## The starting design

The target is an arsenate reductase from unclassified Bacteroidota, a member of an enzyme family that reduces arsenate to arsenite. The binder is a 90-residue helical minibinder.

Target sequence: MIKMYIKPTCSTCRTAMQMAKECETEIEMIEYLIDTPSEKELLELTQQLGVKPFDLVRTKESLYKEKYEGKKISDKQWLKILHKNPILIERPIITDGTHAIIGRPPTLIADFLNKKQKTKKKSK

Starting binder sequence: SRLIRRMEELKRAIEARDARRIVRDTRIVIRVAERYMREHPNVEREERIMLENLIMLLREFLRNLENARYYYADMLDALDDLIALMRRNQ

Predicted complex (target, then binder):
Amino acid sequence: MIKMYIKPTCSTCRTAMQMAKECETEIEMIEYLIDTPSEKELLELTQQLGVKPFDLVRTKESLYKEKYEGKKISDKQWLKILHKNPILIERPIITDGTHAIIGRPPTLIADFLNKKQKTKKKSK
Amino acid sequence: SRLIRRMEELKRAIEARDARRIVRDTRIVIRVAERYMREHPNVEREERIMLENLIMLLREFLRNLENARYYYADMLDALDDLIALMRRNQ
Repeated sequence: MIKMYIKPTCSTCRTAMQMAKECETEIEMIEYLIDTPSEKELLELTQQLGVKPFDLVRTKESLYKEKYEGKKISDKQWLKILHKNPILIERPIITDGTHAIIGRPPTLIADFLNKKQKTKKKSK
Repeated sequence: SRLIRRMEELKRAIEARDARRIVRDTRIVIRVAERYMREHPNVEREERIMLENLIMLLREFLRNLENARYYYADMLDALDDLIALMRRNQ
């Protein structure tokens, strides 16, 4: 089952959703502000993405800048913070349960769905 | 491109939290983006969708100025994503 984590009012998510509708693949849309991933689920997403928990943090958010910027925070603490403050979670994310990508730009969502990407090189 | 330049100016206004410039530059980006779409009726489909969704978000922001700060991160995301796409298409 393919899942996509979205915020419906976000322009990037809207674009990704429009592109995903044109694929024949069944996709479960998860509004993570309402159905917030657990710490375990967030950890699994980071593993599927090949990133650290901080790479999921939206540093553009006022909450990050006001409360967390400049502080030393462990990976485990970030998972707790993200779960408690889901506005901080980067979006959109699409996953097939084994591999995931952040859909920025949104064309990556269509590429993920159309190519059934078997492997992505880890980049950073 | 004139549209990319205006979008970058809006980003800078948002990053500076300059409310008057943000409103002014938002109106300019909408106008320039609408003109760009009229002048380029065959723009790539992905680019067209992103342009339309940017315009919709910017108009929502202008209708909800009492909640302006709620929009800033989403506006920056949309601007970044569209600028990156347009530069790749050039």

Everything here, both the structures and the effects on binding, comes from computation; nothing was measured in a laboratory.

The binder uses two helices. On helix 3, R45 pairs with target E22, E46 packs on target M19 and T107 and hydrogen-bonds to T107, I49 and M50 pack around T15 and P106, N53 hydrogen-bonds to T15 and Q18, and E60 pairs with R14. Helix 4 is strongly acidic: D74, D77, D80 and D81 form salt bridges with a basic patch on the target that includes K7, R58, K60, R91 and R104. A73 and L76 add small contacts near K60.

Each variant below is compared with the template, meaning the best design so far. A replacement is carried forward only if it is predicted to improve on that template.

## E to D at position 60

Incorporating E to D at position 60 is predicted not to alter affinity. In the template, E60 on helix 3 forms a salt bridge with target R14. D60 keeps the negative charge but has no steady contact, perhaps because its side chain is shorter. Losing this pair carries little predicted cost. The template keeps E60.

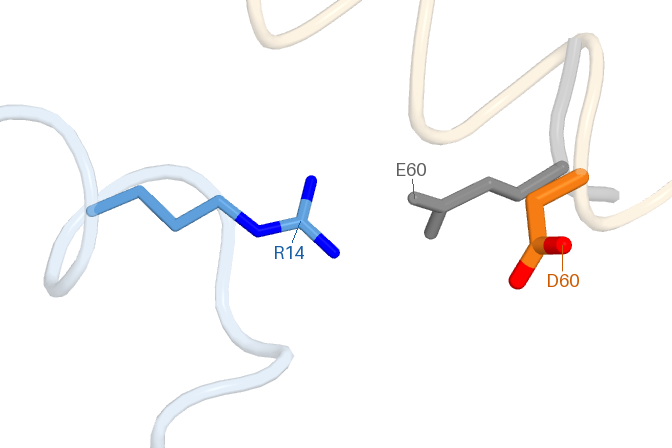
The E60D replacement beside target R14, with the old side chain in gray, the new one in orange and the target in blue. Only one of the repeated predictions is pictured each time, with dashes for its possible hydrogen bonds; the discussion ignores those that don't recur across predictions.

## R to E at position 45

The affinity conferred by R to E at position 45 is predicted to equal that of the template. R45, on helix 3, pairs with target E22; E45 has the same charge as E22 and makes no steady contact. Neighboring E46 also loses its hydrogen bonds to T107, while D74 gains one to T9. The R45–E22 salt bridge therefore seems to contribute little overall. R45 stays.

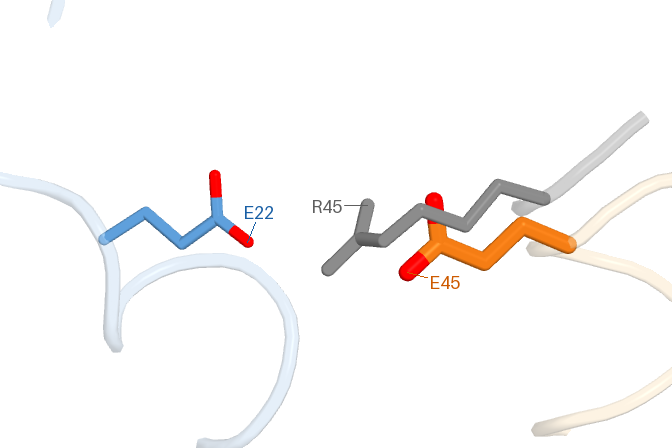
The R45E replacement and target E22.

## E to V at position 46, L to V at position 85

As a result of these two replacements, predicted affinity toward the target is gained. E46 packs on target M19 and T107 and hydrogen-bonds to T107; V46 gives up the hydrogen bonds but keeps the packing. On helix 4, L85 has no steady contact, whereas V85 packs on P105. A nonpolar side chain plausibly suits the surface around M19, but the two changes arrive together, so neither can be credited alone. Both enter the template.

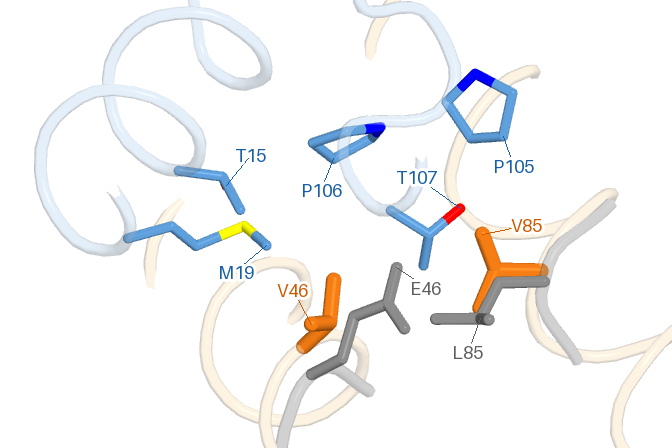
The E46V and L85V replacements near target T15, M19, P105, P106 and T107.

## E to W at position 60, D to W at position 77

The interface of this double variant is likely far worse than the template's. E60 pairs with R14, while D77, on helix 4, forms salt bridges with R58, K60 and R104. With both tryptophans in place, the model gives no reliable placement, so their new contacts cannot be read. Removing two negative charges that face basic residues is a likely problem, though the pair doesn't show which change matters more. The template is unchanged.

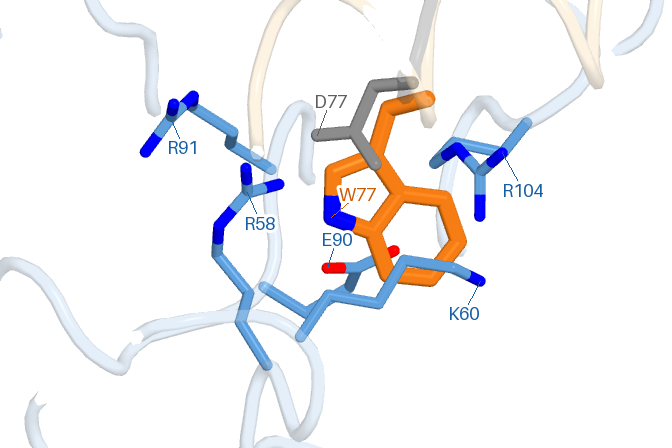
The D77W replacement with target R58, K60, E90, R91 and R104.

## E to H at position 60, A to L at position 78

For this double variant, we'd expect binding to be weaker than the template's. E60 holds its salt bridge with R14, and A78, on helix 4, only grazes target S11. Again the modelled placement is too uncertain to interpret. Leucine is bulkier than alanine and may crowd a close approach, but histidine also replaces an acid, and the two effects are not separated. Neither is kept.

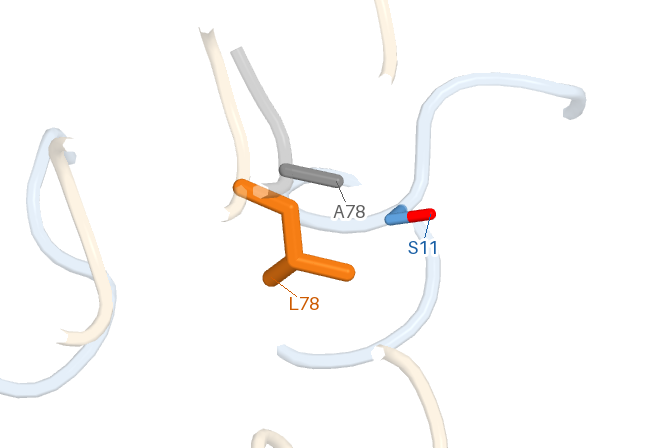
The A78L replacement near target S11.

## F to Y at position 61

Incorporating F to Y at position 61 is predicted not to alter affinity. This helix 3 residue has no steady target contact as either phenylalanine or tyrosine. The added hydroxyl meets nothing on the target, which fits the flat result. F61 stays.

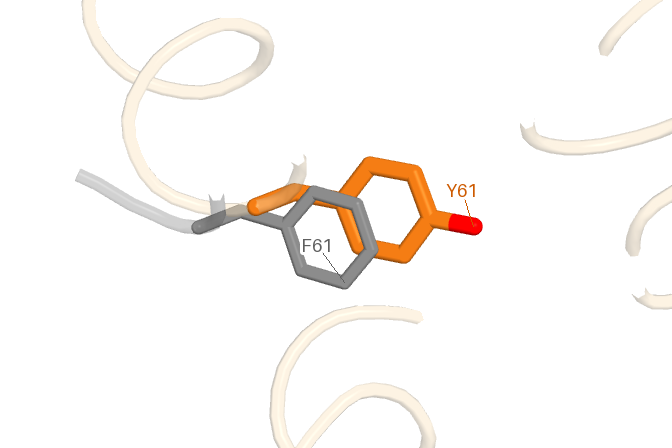
The F61Y replacement, with no target residue close enough to be drawn.

## L to Y at position 57

The affinity conferred by L to Y at position 57 is predicted to exceed that of the template by a wide margin. L57, on helix 3, lies only at the edge of target T9, S11 and R14. Y57 packs on S11. The larger aromatic side chain, with its polar hydroxyl, probably fills this mixed, partly polar spot better than leucine. Y57 joins the template.

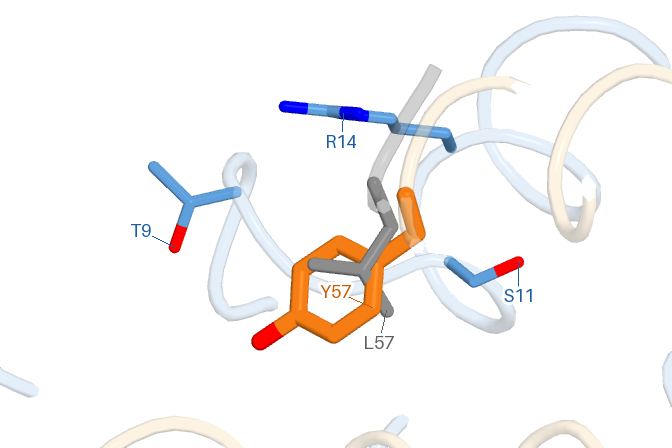
The L57Y replacement near target T9, S11 and R14.

## R to H at position 45

As a result of R to H at position 45, predicted affinity toward the target is gained. The salt bridge between R45 and target E22 gives way to a hydrogen bond and packing from H45 on the same residue. The earlier glutamate showed that this salt bridge could go at little predicted cost; histidine may do better because its ring offers both polarity and a surface for packing. A73 loses its packing on K60, without an evident penalty. H45 is carried forward.

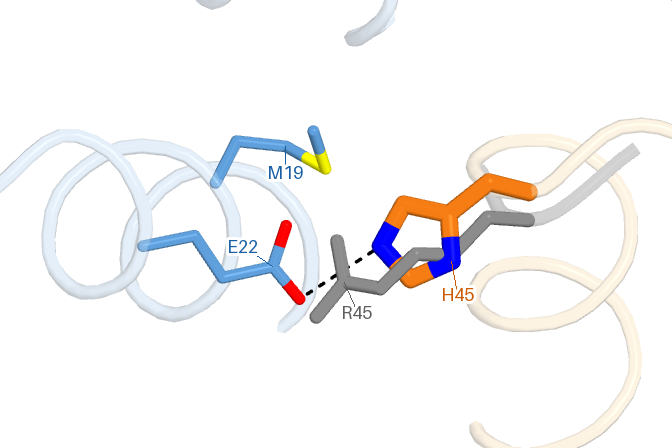
The R45H replacement near target M19 and E22.

## D to Y at position 81

The interface of the D to Y variant at position 81 is likely far worse than the template's. D81, on helix 4, hydrogen-bonds to target T12, forms a salt bridge with R104, and packs along R104, P105 and P106. Y81 retains the packing, adds T12 to it, and hydrogen-bonds to R104, yet the salt bridge is gone and V85 no longer packs on P105. The likeliest reason is the lost negative charge beside R104, which contact from a neutral ring doesn't replace. D81 stays.

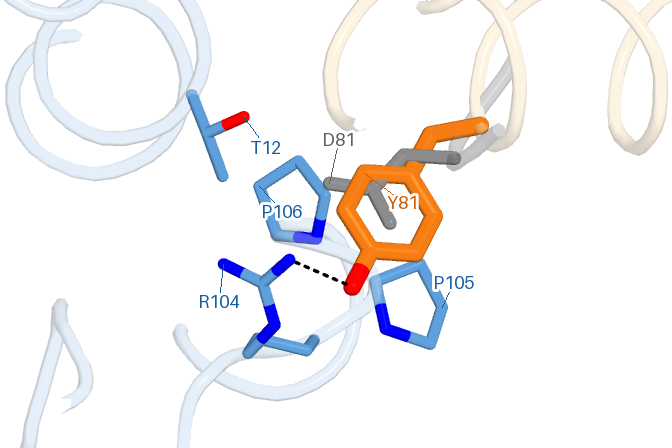
The D81Y replacement near target T12, R104, P105 and P106.

## I to N at position 49, M to L at position 50

For this double variant, we'd expect binding to be far weaker than the template's. On helix 3, I49 packs on target T15, Q18 and M19; N49 keeps only M19. M50 packs on P106, and L50 holds that contact while adding T15. The polar asparagine is the more obvious suspect on contacts alone, but the changes were not tested apart. The template keeps I49 and M50.

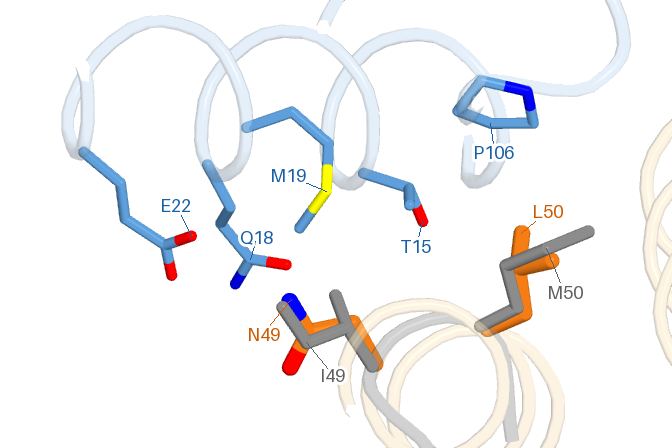
The I49N and M50L replacements near target T15, Q18, M19, E22 and P106.

## E to R at position 60

Incorporating E to R at position 60 is predicted not to alter affinity. The salt bridge between E60 and target R14 disappears, and R60 instead hydrogen-bonds to the backbone of T9. Nearby, N53 gains a hydrogen bond to R14 and M56 packs on it. These new contacts may offset the lost charge pairing. E60 remains.

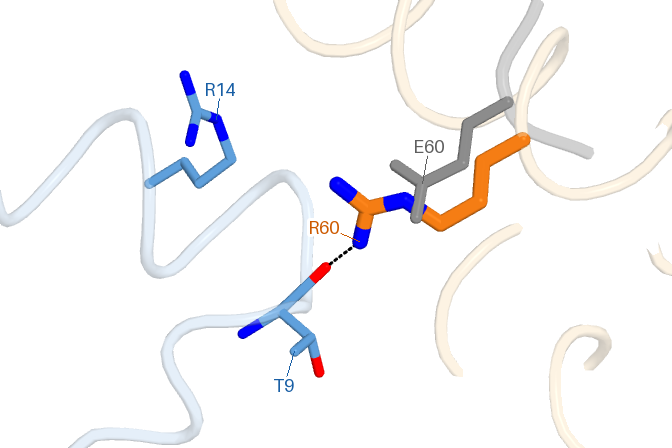
The E60R replacement near target T9 and R14.

## I to L at position 49

The affinity conferred by I to L at position 49 is predicted to exceed that of the template. I49 packs on target T15, Q18 and M19, whereas L49 packs steadily only on Q18. A73 regains packing on K60 and adds E61. Fewer direct contacts alongside a better prediction is a puzzle that the contacts don't settle. Both side chains are nonpolar, so the position's character is preserved. L49 joins the template.

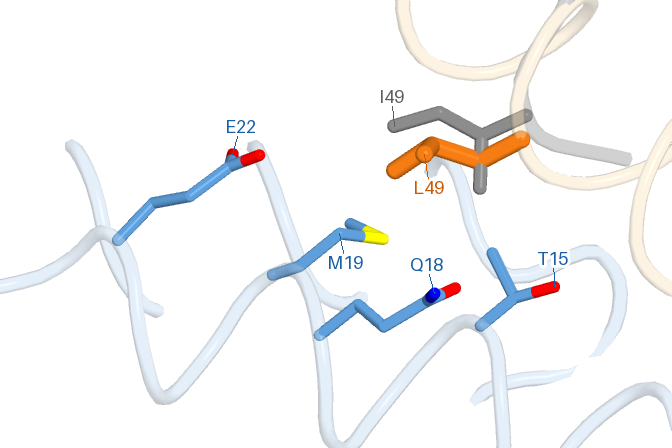
The I49L replacement near target T15, Q18, M19 and E22.

## V to Q at position 46, L to A at position 49

As a result of these two replacements, predicted affinity toward the target is lost. Q46 packs on the same target residues as V46, M19 and T107, but is polar. A49 is much smaller than L49 and only skims T15, Q18 and M19. Less nonpolar surface on this stretch of helix 3 may explain the drop, though the share of each change is unknown. Neither is kept.

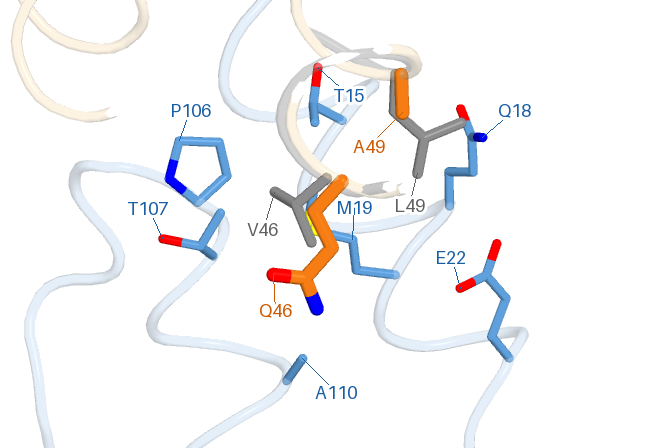
The V46Q and L49A replacements near target T15, Q18, M19, E22, P106, T107 and A110.

## E to D at position 60, D to W at position 77

The interface of this double variant is likely worse than the template's. D60 loses the steady contact with target R14, as before. W77 still packs on R58, K60 and R104, but D77's salt bridges to all three are gone. Since E to D at position 60 was roughly neutral alone in an earlier template, suspicion falls on W77, whose neutral ring cannot replace a negative charge. The template keeps E60 and D77.

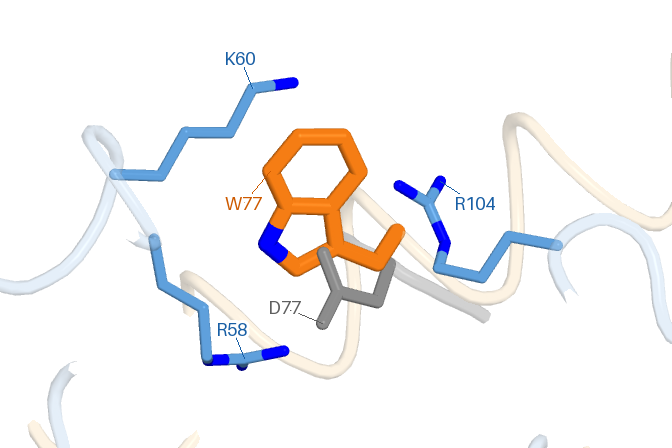
The D77W replacement near target R58, K60 and R104.

## E to I at position 60

For the E to I variant at position 60, we'd expect binding to be on par with the template's. I60 has no steady contact and loses the salt bridge to target R14, while M56 gains packing on R14. As with aspartate and arginine, the position seems tolerant, so its charge is probably not essential. E60 stays.

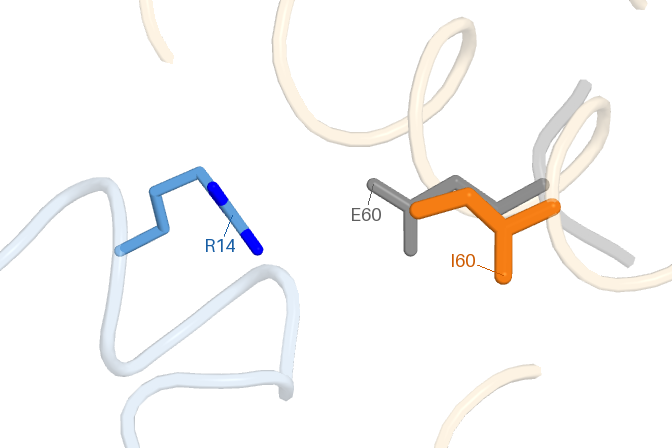
The E60I replacement near target R14.

## Y to L at position 57

Incorporating Y to L at position 57 is predicted to reduce affinity. This reverses an earlier gain: L57 returns to the fringe of target T9, S11 and R14, and the packing of Y57 on S11 is lost. N53 also drops its backbone hydrogen bond to S11, and A73 its packing on K60 and E61. The aromatic side chain thus appears to matter in both directions. Y57 stays.

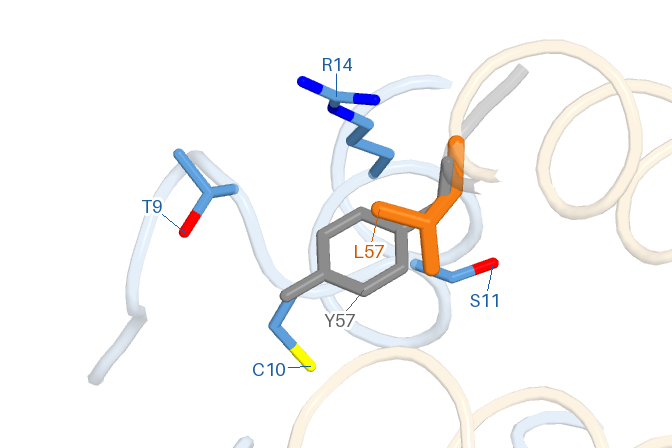
The Y57L replacement near target T9, C10, S11 and R14.

## D to Y at position 74

The affinity conferred by D to Y at position 74 is predicted to trail that of the template by a wide margin. D74, on helix 4, forms salt bridges with target K7, R58 and R91. The placement of Y74 is not modelled reliably, so its contacts can't be judged, but tyrosine brings no negative charge to these three basic residues. D74 stays.

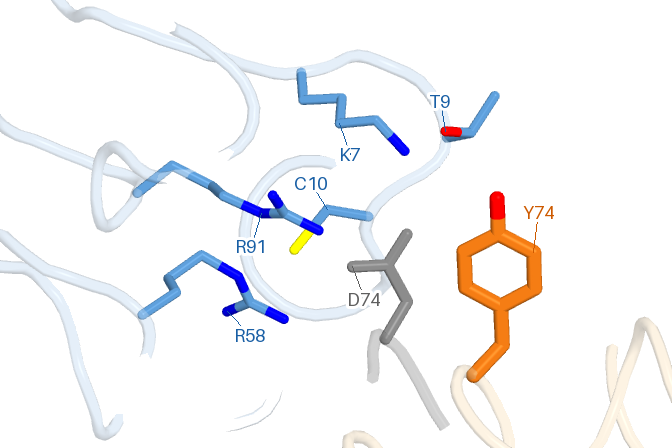
The D74Y replacement near target K7, T9, C10, R58 and R91.

## V to P at position 46

As a result of V to P at position 46, predicted affinity toward the target is lost. P46 still packs on M19 and T107, as V46 does, and L49 gains T15, while V85 loses T107. Direct contacts don't explain the decline; proline's tendency to disrupt helices may. V46 stays.

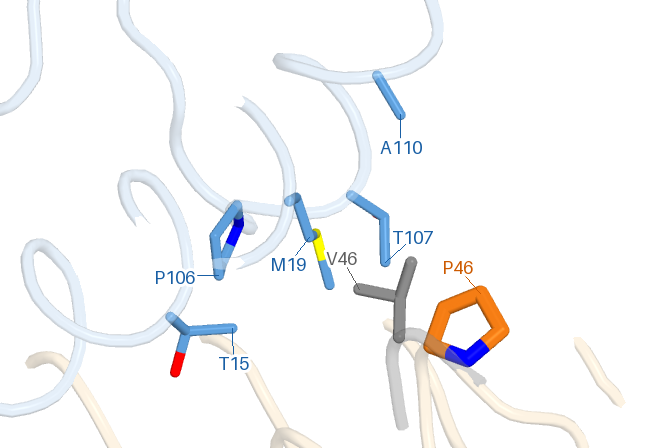
The V46P replacement near target T15, M19, P106, T107 and A110.

## The final design

The best design overall is the last template, carrying H45, V46, L49, Y57 and V85. Its binding is predicted to be far better than the starting design's.

Final binder sequence: SRLIRRMEELKRAIEARDARRIVRDTRIVIRVAERYMREHPNVEHVERLMLENLIMYLREFLRNLENARYYYADMLDALDDLIAVMRRNQ

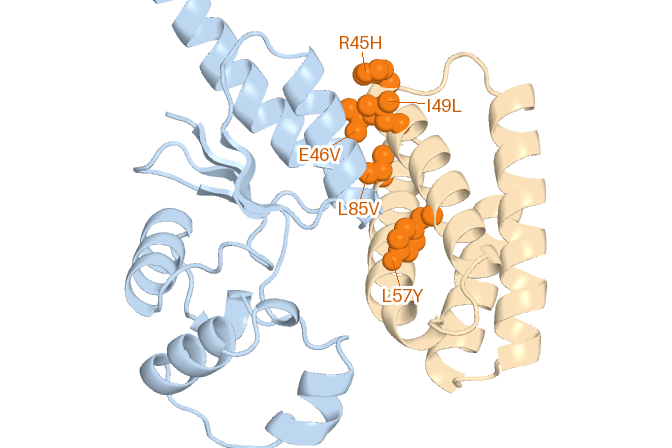
The whole final complex, with the target in pale blue, the binder in pale orange and the changed side chains as orange spheres.

## What this target wants from a binder

The predictions favor an acidic helix 4 against the target's basic patch. D74 and D81 each fare far worse as tyrosine, and D77 fares worse as tryptophan, though always alongside a change at position 60. Keep aspartate at these positions, and avoid trading its charge for a neutral ring. D80 also pairs with K60 but was never varied.

Helix 3 calls for a different mix. Position 57 favors tyrosine over leucine near S11, the best-supported lesson because it was tested in both directions. Position 45 favors histidine against E22, with arginine and glutamate about equal behind it. Position 49 favors leucine over isoleucine; asparagine and alanine appear only in weaker double variants. At position 46, valine is favored over proline, and probably over glutamate and glutamine, though those comparisons involve second changes. V85 likewise arrived with V46, so its own value is unproven.

Position 60 is forgiving: aspartate, arginine and isoleucine all perform about as well as glutamate, despite its salt bridge with R14. A visible contact is therefore not always a valuable one. Small A78 is a cautious choice, since leucine there was tried only together with histidine at position 60.